# Designing a minibinder for a hydrogenase maturation protease

The target is a hydrogenase maturation protease from a Deltaproteobacteria bacterium.

Target sequence: MTRPEPARIVCIGNRFVEADALGPRVFDRLSAQALPRGVAVIDGGTRGPDLLSECDGARRIVFVDALRGFGPPGEVVRLSEVDADLGPTDHGAGLPWLLRALPLAFDPAPDACVVGADGAPDDALCARVAAAALAAIRASGGAP

Starting binder: MRRRSRRDEDRAMLIEALRYIDRYERRRRRSVRGGDRRDADYVEQMIRILARIVRRLLERAARA

Predicted starting complex, target first:
Amino acid sequence: MTRPEPARIVCIGNRFVEADALGPRVFDRLSAQALPRGVAVIDGGTRGPDLLSECDGARRIVFVDALRGFGPPGEVVRLSEVDADLGPTDHGAGLPWLLRALPLAFDPAPDACVVGADGAPDDALCARVAAAALAAIRASGGAP
Amino acid sequence: MRRRSRRDEDRAMLIEALRYIDRYERRRRRSVRGGDRRDADYVEQMIRILARIVRRLLERAARA
Repeated sequence: MTRPEPARIVCIGNRFVEADALGPRVFDRLSAQALPRGVAVIDGGTRGPDLLSECDGARRIVFVDALRGFGPPGEVVRLSEVDADLGPTDHGAGLPWLLRALPLAFDPAPDACVVGADGAPDDALCARVAAAALAAIRASGGAP
Repeated sequence: MRRRSRRDEDRAMLIEALRYIDRYERRRRRSVRGGDRRDADYVEQMIRILARIVRRLLERAARA
């Protein structure tokens, strides 16, 4: 029996700001259901570099965050770490910093991507983003 | 306009990592003094992670 690789879904955002509440609401949805073996969902909030401890030991990480400018509002977007150039002028240790830190911090570097959307995080959108995050965790069908 | 070079991004990243290491070192001393083993373990993990980041960035700068 193949043992599942450790995986994390890390939900980012401020629950109290509607435009930034996608991650927290997806966290609520995923934490209320059974997850595949080896998968943990993390309430990342706005923690920045503190989240590196949650990434340690993971082979696959999906960050869930509100994403503006990467697709039409309401459409789920998946970005690889290469595609996630979220701007060098972001303040503090936000998601862009974290994505750049992973290959410097860990060897082997975890396989990381971002799943998110623009628009109001209503139930339908949160359901689609949650499904996309779970799909992204499974995308490789196992290690090569 | 987002026109930062890789060197500028590395520098910003290094500065942030060093600030967090300083913050965690102070927290580690308090946790050890207070006997909070779980917090001390967490902080030690974070310092190790951040130190690896610093080392890799300095190695990159030395090769440039």

All structures and outcomes here are computed rather than measured, with each effect judged by comparing predicted interfaces.

## The two binder helices

Q: Binder Met13, on helix 1, rests against target Trp97, Arg100, Ala101 and Leu104. On helix 2, Arg52 hydrogen-bonds to target Ala105's backbone and Leu57 touches target Leu104. What do M13I, R52M and L57F do?

A: Predicted affinity falls sharply. Ile13 loses target Ala101 and Leu104, Met52 loses the hydrogen bond, and Phe57 finds no lasting partner. Poorer coverage of this hydrophobic patch is a plausible cause.

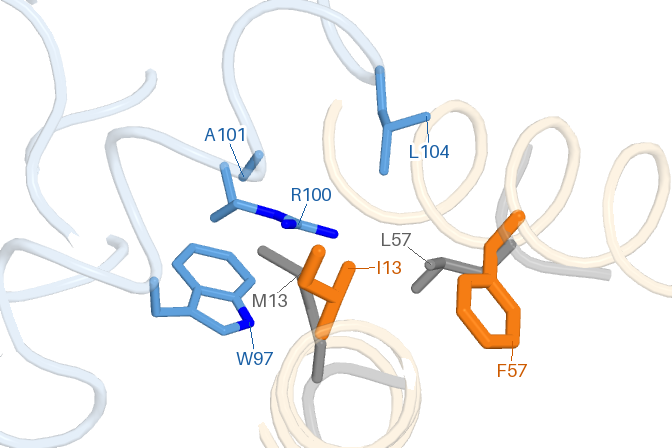
M13I and L57F, with old side chains gray, new ones orange, and target Trp97, Arg100, Ala101 and Leu104 blue. Only one of the repeated predictions is pictured each time, with dashes for its possible hydrogen bonds; some don't hold up in repeat predictions, and the text doesn't count them.

Q: Binder Met46, on helix 2, lies against target Asp50, Leu52 and Ser53, while loop residue Arg4 is free. How does R4L with M13I and M46R fare?

A: It is expected to hurt. Arg46 forms a salt bridge with target Asp50, but binder Tyr42 and Gln45 lose their contacts, which may outweigh it.

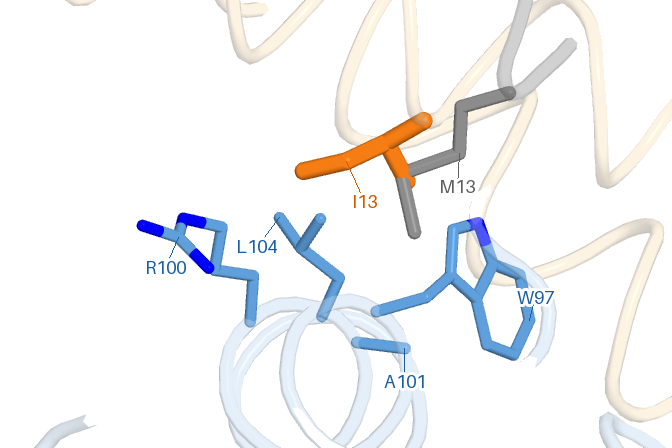
M13I beside target Trp97, Arg100 and Leu104.

Q: Binder Ile49, one turn from Met46, touches target Leu52, Asp56 and Phe106. What follows from M46D and I49V?

A: Predicted affinity decreases. Asp46 puts a negative charge beside target Asp50, and the shorter Val49 reaches only target Leu52. Repulsion and thinner packing probably both contribute.

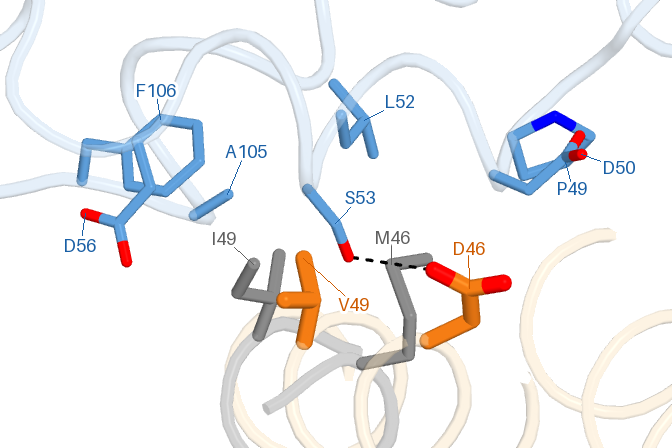
M46D and I49V near target Asp50, Leu52 and Phe106.

Q: Binder Ile53 sits against target Leu104 and Ala105, beside Arg52's hydrogen bond. What about R52Y and I53Y?

A: The predicted loss is large. The model cannot place the binder reliably, so no contacts explain it.

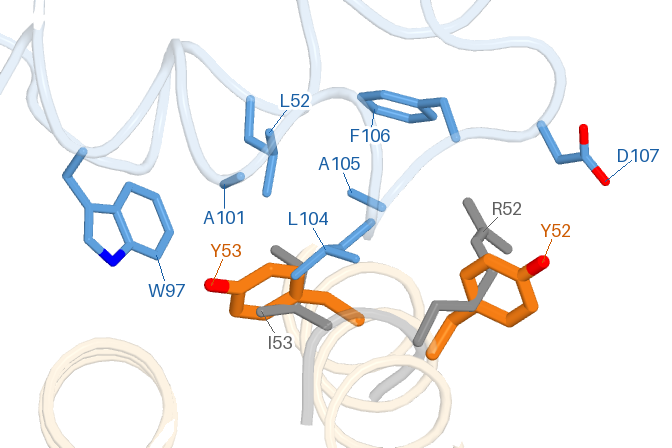
R52Y and I53Y near target Leu104 and Ala105.

Q: What if I53Y instead accompanies R4Y, in the binder's free loop?

A: Binding is again far less likely, by the model, and the placement is uncertain. The shared Tyr53 is the suspect, perhaps too bulky for this site.

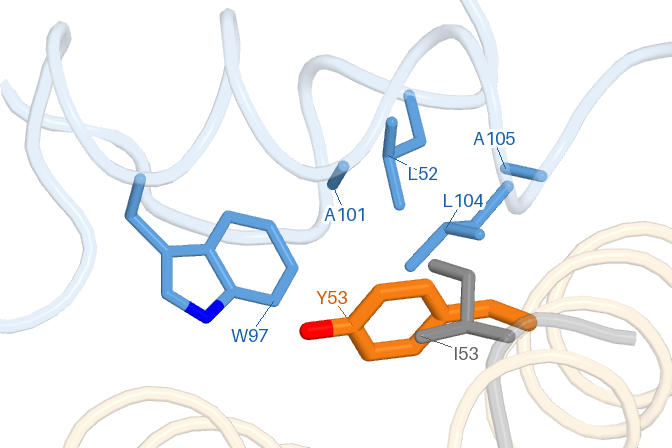
I53Y near target Trp97, Leu104 and Ala105.

## Helix 1 and target Trp97

Q: Binder Ala17 grazes target Trp97, and Tyr20 lies on target Pro49. How do A17W and Y20F fare?

A: Predicted affinity drops steeply, although Trp17 reaches target Pro49, Leu52 and Ala101, and Phe20 adds target Gly92 and Ala93. These added contacts do not explain the loss.

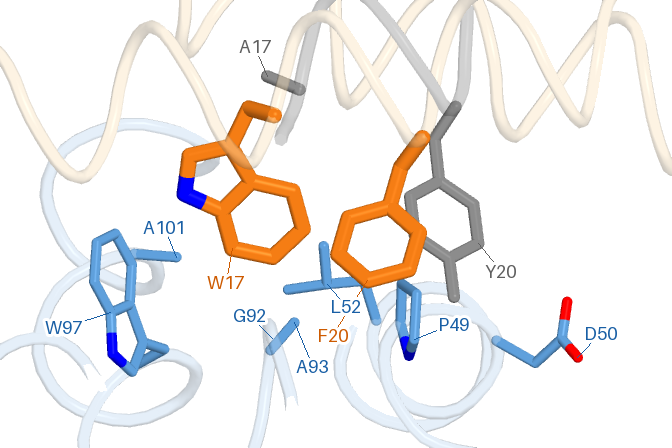
A17W and Y20F near target Pro49, Leu52 and Ala93.

Q: Binder Met13 and Glu16 both touch target Trp97, while Ile53 meets target Leu104 and Ala105. What do M13W, E16H and I53V bring?

A: They bring a large predicted loss. With no dependable arrangement of the complex, the cause cannot be traced to any one substitution.

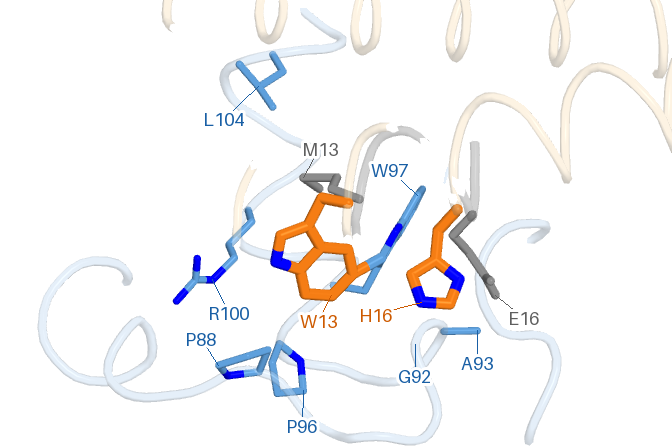
M13W and E16H around target Trp97 and Arg100.

Q: Like Ala17, binder Leu50 only brushes target Trp97, and it also skims target Leu52. What happens with A17W and L50V?

A: The pair is expected to hurt. Trp17 meets target Pro49, Leu52 and Ala93, while Val50 loses touch. Both steps containing Trp17 lose ground, suggesting that its bulk disturbs how the helices sit.

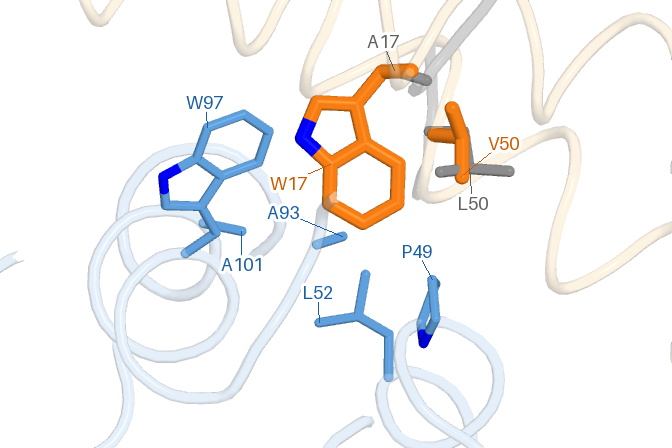
A17W and L50V near target Pro49, Leu52 and Trp97.

## Around target Ser53 and Leu104

Q: Binder Gln45 touches target Ser53 and hydrogen-bonds to target Asp56. Binder Arg56 lies on target Leu104 and bonds to its backbone. What do Q45G and R56S do?

A: Predicted affinity is about unchanged. Gly45 loses contact, while Ser56 keeps both interactions. Neither long side chain appears essential.

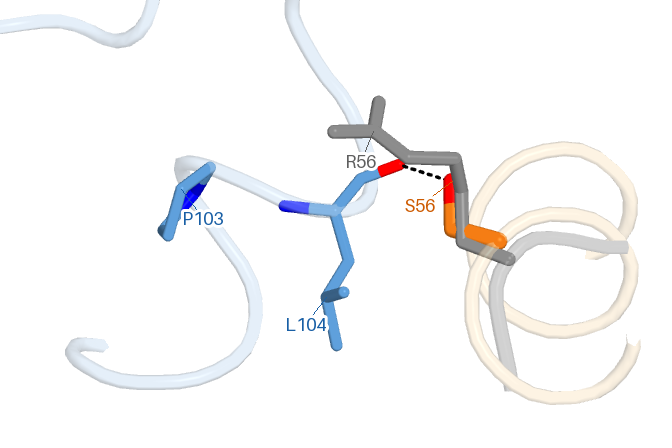
R56S beside target Pro103 and Leu104.

Q: What if Q45I replaces that same glutamine, and E16S shortens the binder side chain resting on target Trp97?

A: The prediction hardly moves. Ile45 has no steady partner, but Ser16 hydrogen-bonds to target Trp97, which binder Tyr20 and Leu50 now also touch. Gains and losses may cancel.

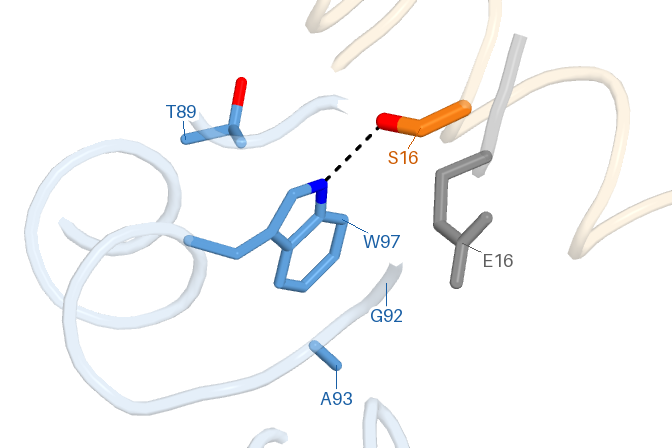
E16S near target Ala93 and Trp97.

Q: Binder Gln45, Met46 and Ile49 together cover target Asp50, Leu52, Ser53, Asp56 and Phe106. How do Q45N, M46I and I49N fare?

A: The design is much less likely to bind, by the model. Asn45 bonds to target Ser53, but Ile46 leaves target Leu52 and Ser53, and Asn49 retains only target Leu52. Branching at 46 and polarity at 49 may suit this surface poorly.

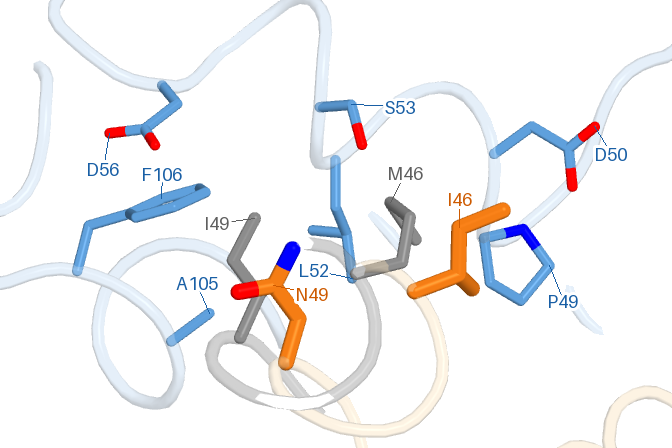
M46I and I49N near target Asp50, Leu52 and Phe106.

Q: Binder Met13 covers the patch around target Trp97, and Met46 the one around target Leu52. What comes of M13W and M46N?

A: Predicted affinity decreases greatly. Trp13 keeps the same partners, whereas Asn46 scarcely reaches the target. Lost packing at 46 is a likely contributor, though tryptophan's bulk may also matter.

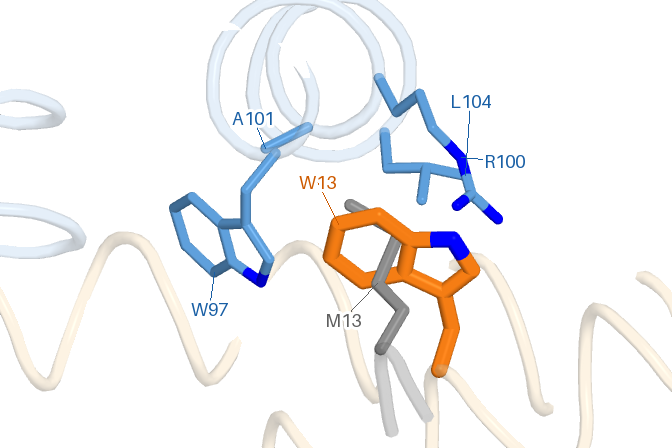
M13W against target Trp97, Arg100, Ala101 and Leu104.

## Around target Pro49, Trp97 and Ala105

Q: Binder Glu16 leans on target Trp97, and Arg52 bonds to target Ala105's backbone. What do E16D and R52Q do?

A: Predicted affinity rises, and this design becomes the parent. Asp16 keeps its packing and adds a hydrogen bond to target Trp97, while Gln52 simply rests on target Ala105. The shorter acid may be better placed for the indole NH, but neither substitution is tested alone.

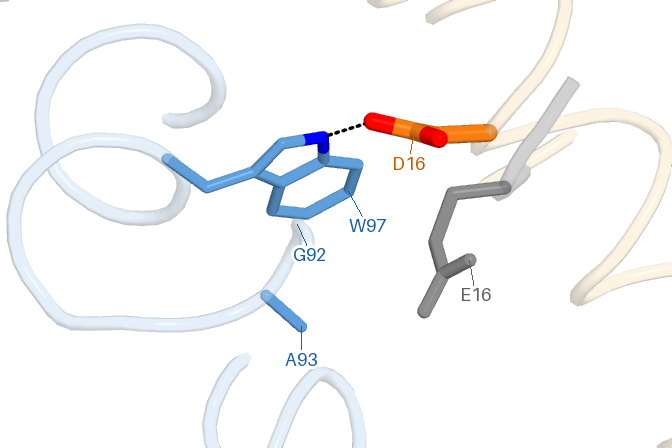
E16D near target Gly92, Ala93 and Trp97.

Q: In this parent, Tyr20 touches target Pro49, Ala93 and Trp97 and bonds to Ala93's backbone. Met46 still covers target Leu52, and Arg56 bonds to the backbone of target Pro103 and Leu104. What about Y20W, M46Q and R56T?

A: The result is a predicted loss. Trp20 gives up target Ala93, Gln46 trades target Leu52 for hydrogen bonds, and Thr56 loses the bond to target Pro103. Their shares in the outcome are unclear.

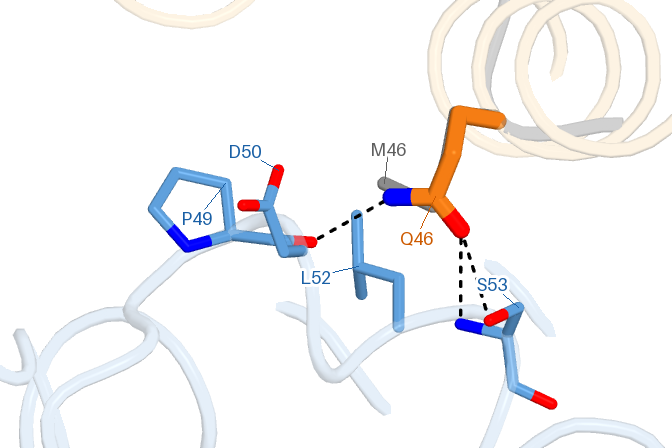
M46Q among target Pro49, Asp50, Leu52 and Ser53.

Q: Binder Glu9, on helix 1, has no steady partner, and Tyr42, on helix 2, touches target Ser53. What if Y20W comes with E9I and Y42F?

A: Together they are expected to help, and all three pass into the parent. Ile9 meets target Arg100, Trp20 spans target Pro49 and Trp97, and Phe42 covers target Asp50 and Ser53. Broader nonpolar packing may explain the joint gain.

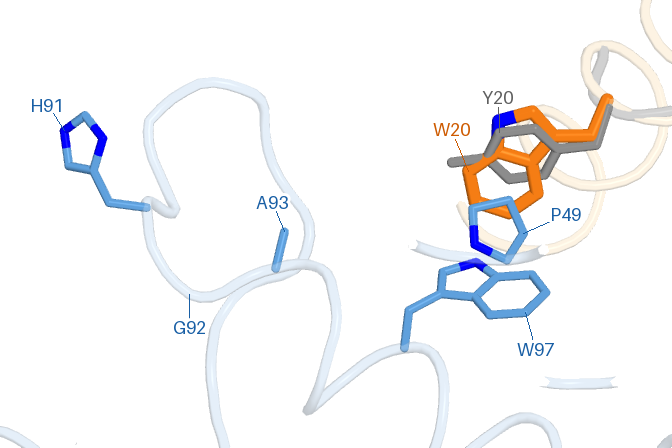
Y20W near target Pro49, Ala93 and Trp97.

Q: Binder Arg4 now grazes target Asp85, Arg28 on helix 1 is free, and Met46 touches target Pro49, Asp50, Leu52 and Ser53. How do R4L, R28H and M46Q fare?

A: Predicted affinity holds about level, so the parent stays. Leu4 and His28 make little or no contact. Gln46 hydrogen-bonds to target Ser53 and Pro49's backbone. Uncharged and similar in length to methionine, it may be a workable stand-in.

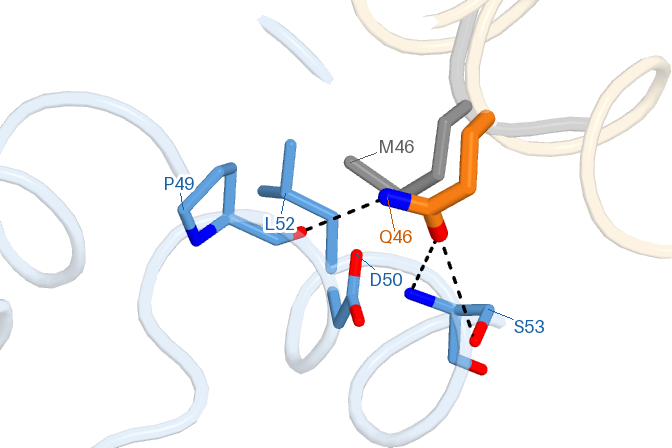
M46Q beside target Pro49, Asp50 and Ser53.

Q: Binder Arg6, early in helix 1, lacks a partner, while Trp20 spans target Pro49 and Trp97. What do R6E and W20F do alongside the loop substitution R4L?

A: There is no clear predicted change, and the parent is kept. Glu6 forms a salt bridge with target Arg100 as binder Arg3 loses one with target Asp85. Phe20 keeps both of tryptophan's partners, suggesting that a smaller ring can serve.

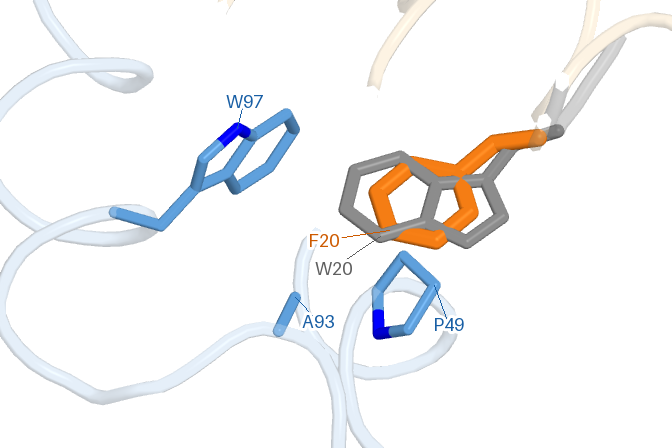
W20F near target Pro49, Ala93 and Trp97.

## Along helix 2

Q: Binder Ile53 now contacts target Trp97, Leu104 and Ala105, and Arg27 on helix 1 skims target Asp50. What follows from R27N and I53F?

A: Predicted affinity falls. Asn27 makes no lasting contact. Phe53 adds target Ala101, but binder Met13 loses target Leu104, so the ring may crowd the neighboring helix.

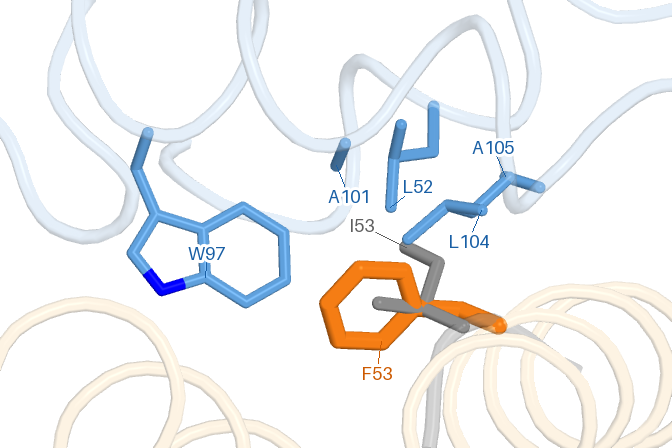
I53F among target Trp97, Ala101, Leu104 and Ala105.

Q: Binder Phe42 covers target Asp50 and Ser53, Gln45 bonds to target Asp56, and Arg60 brushes target Leu104. What do F42Y, Q45M and R60Q do?

A: Binding becomes less likely, by the model. Tyr42 gains a hydrogen bond to target Asp50, but Met45 loses the one to target Asp56, and binder Met46 slips off target Leu52. Helix 2 may sit less snugly.

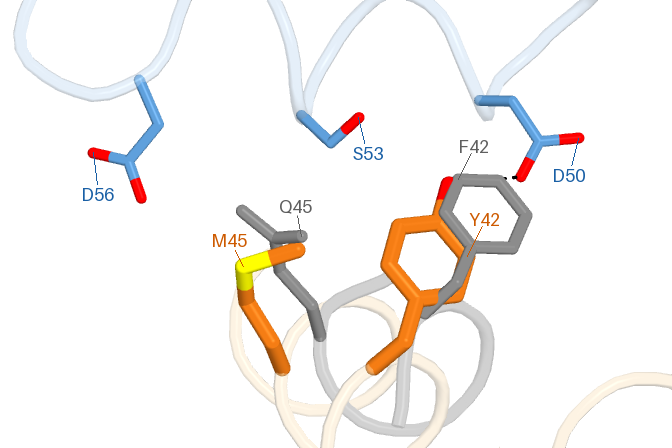
F42Y and Q45M near target Asp50, Ser53 and Asp56.

## The whole interface

The best design comes from step 15. It carries E9I, E16D, Y20W, Y42F and R52Q, and has a confidently modelled interface and higher predicted affinity than the start.

Final binder: MRRRSRRDIDRAMLIDALRWIDRYERRRRRSVRGGDRRDADFVEQMIRILAQIVRRLLERAARA

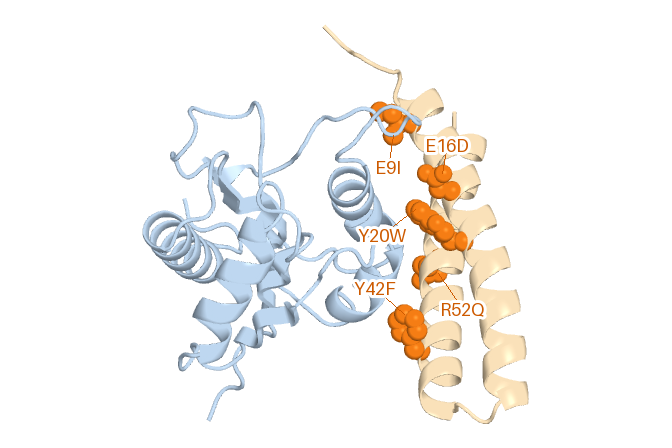
The final complex, with the target pale blue, the binder pale orange and the changed side chains as orange spheres.

The predictions favor a nonpolar core of binder Met13, Met46, Ile49 and Ile53 over target Leu52, Trp97 and Leu104, flanked by binder Leu57. Glutamine can be tolerated at 46. Around this core they favor an aromatic ring at binder position 20 and a short hydrogen-bond acceptor at 16, both facing target Trp97. Binder Ile9, Phe42 and Gln52 complete the set, though every gain comes from a combination. Positions 45 and 56 appear more forgiving.

The predictions disfavor designs with aromatic rings at binder position 53, tryptophan at 17, isoleucine or tryptophan at 13, a smaller or polar residue at 49, or a charged, short or branched one at 46. Extra contacts alone do not ensure a predicted gain, and preserving the fit of the core seems to matter more.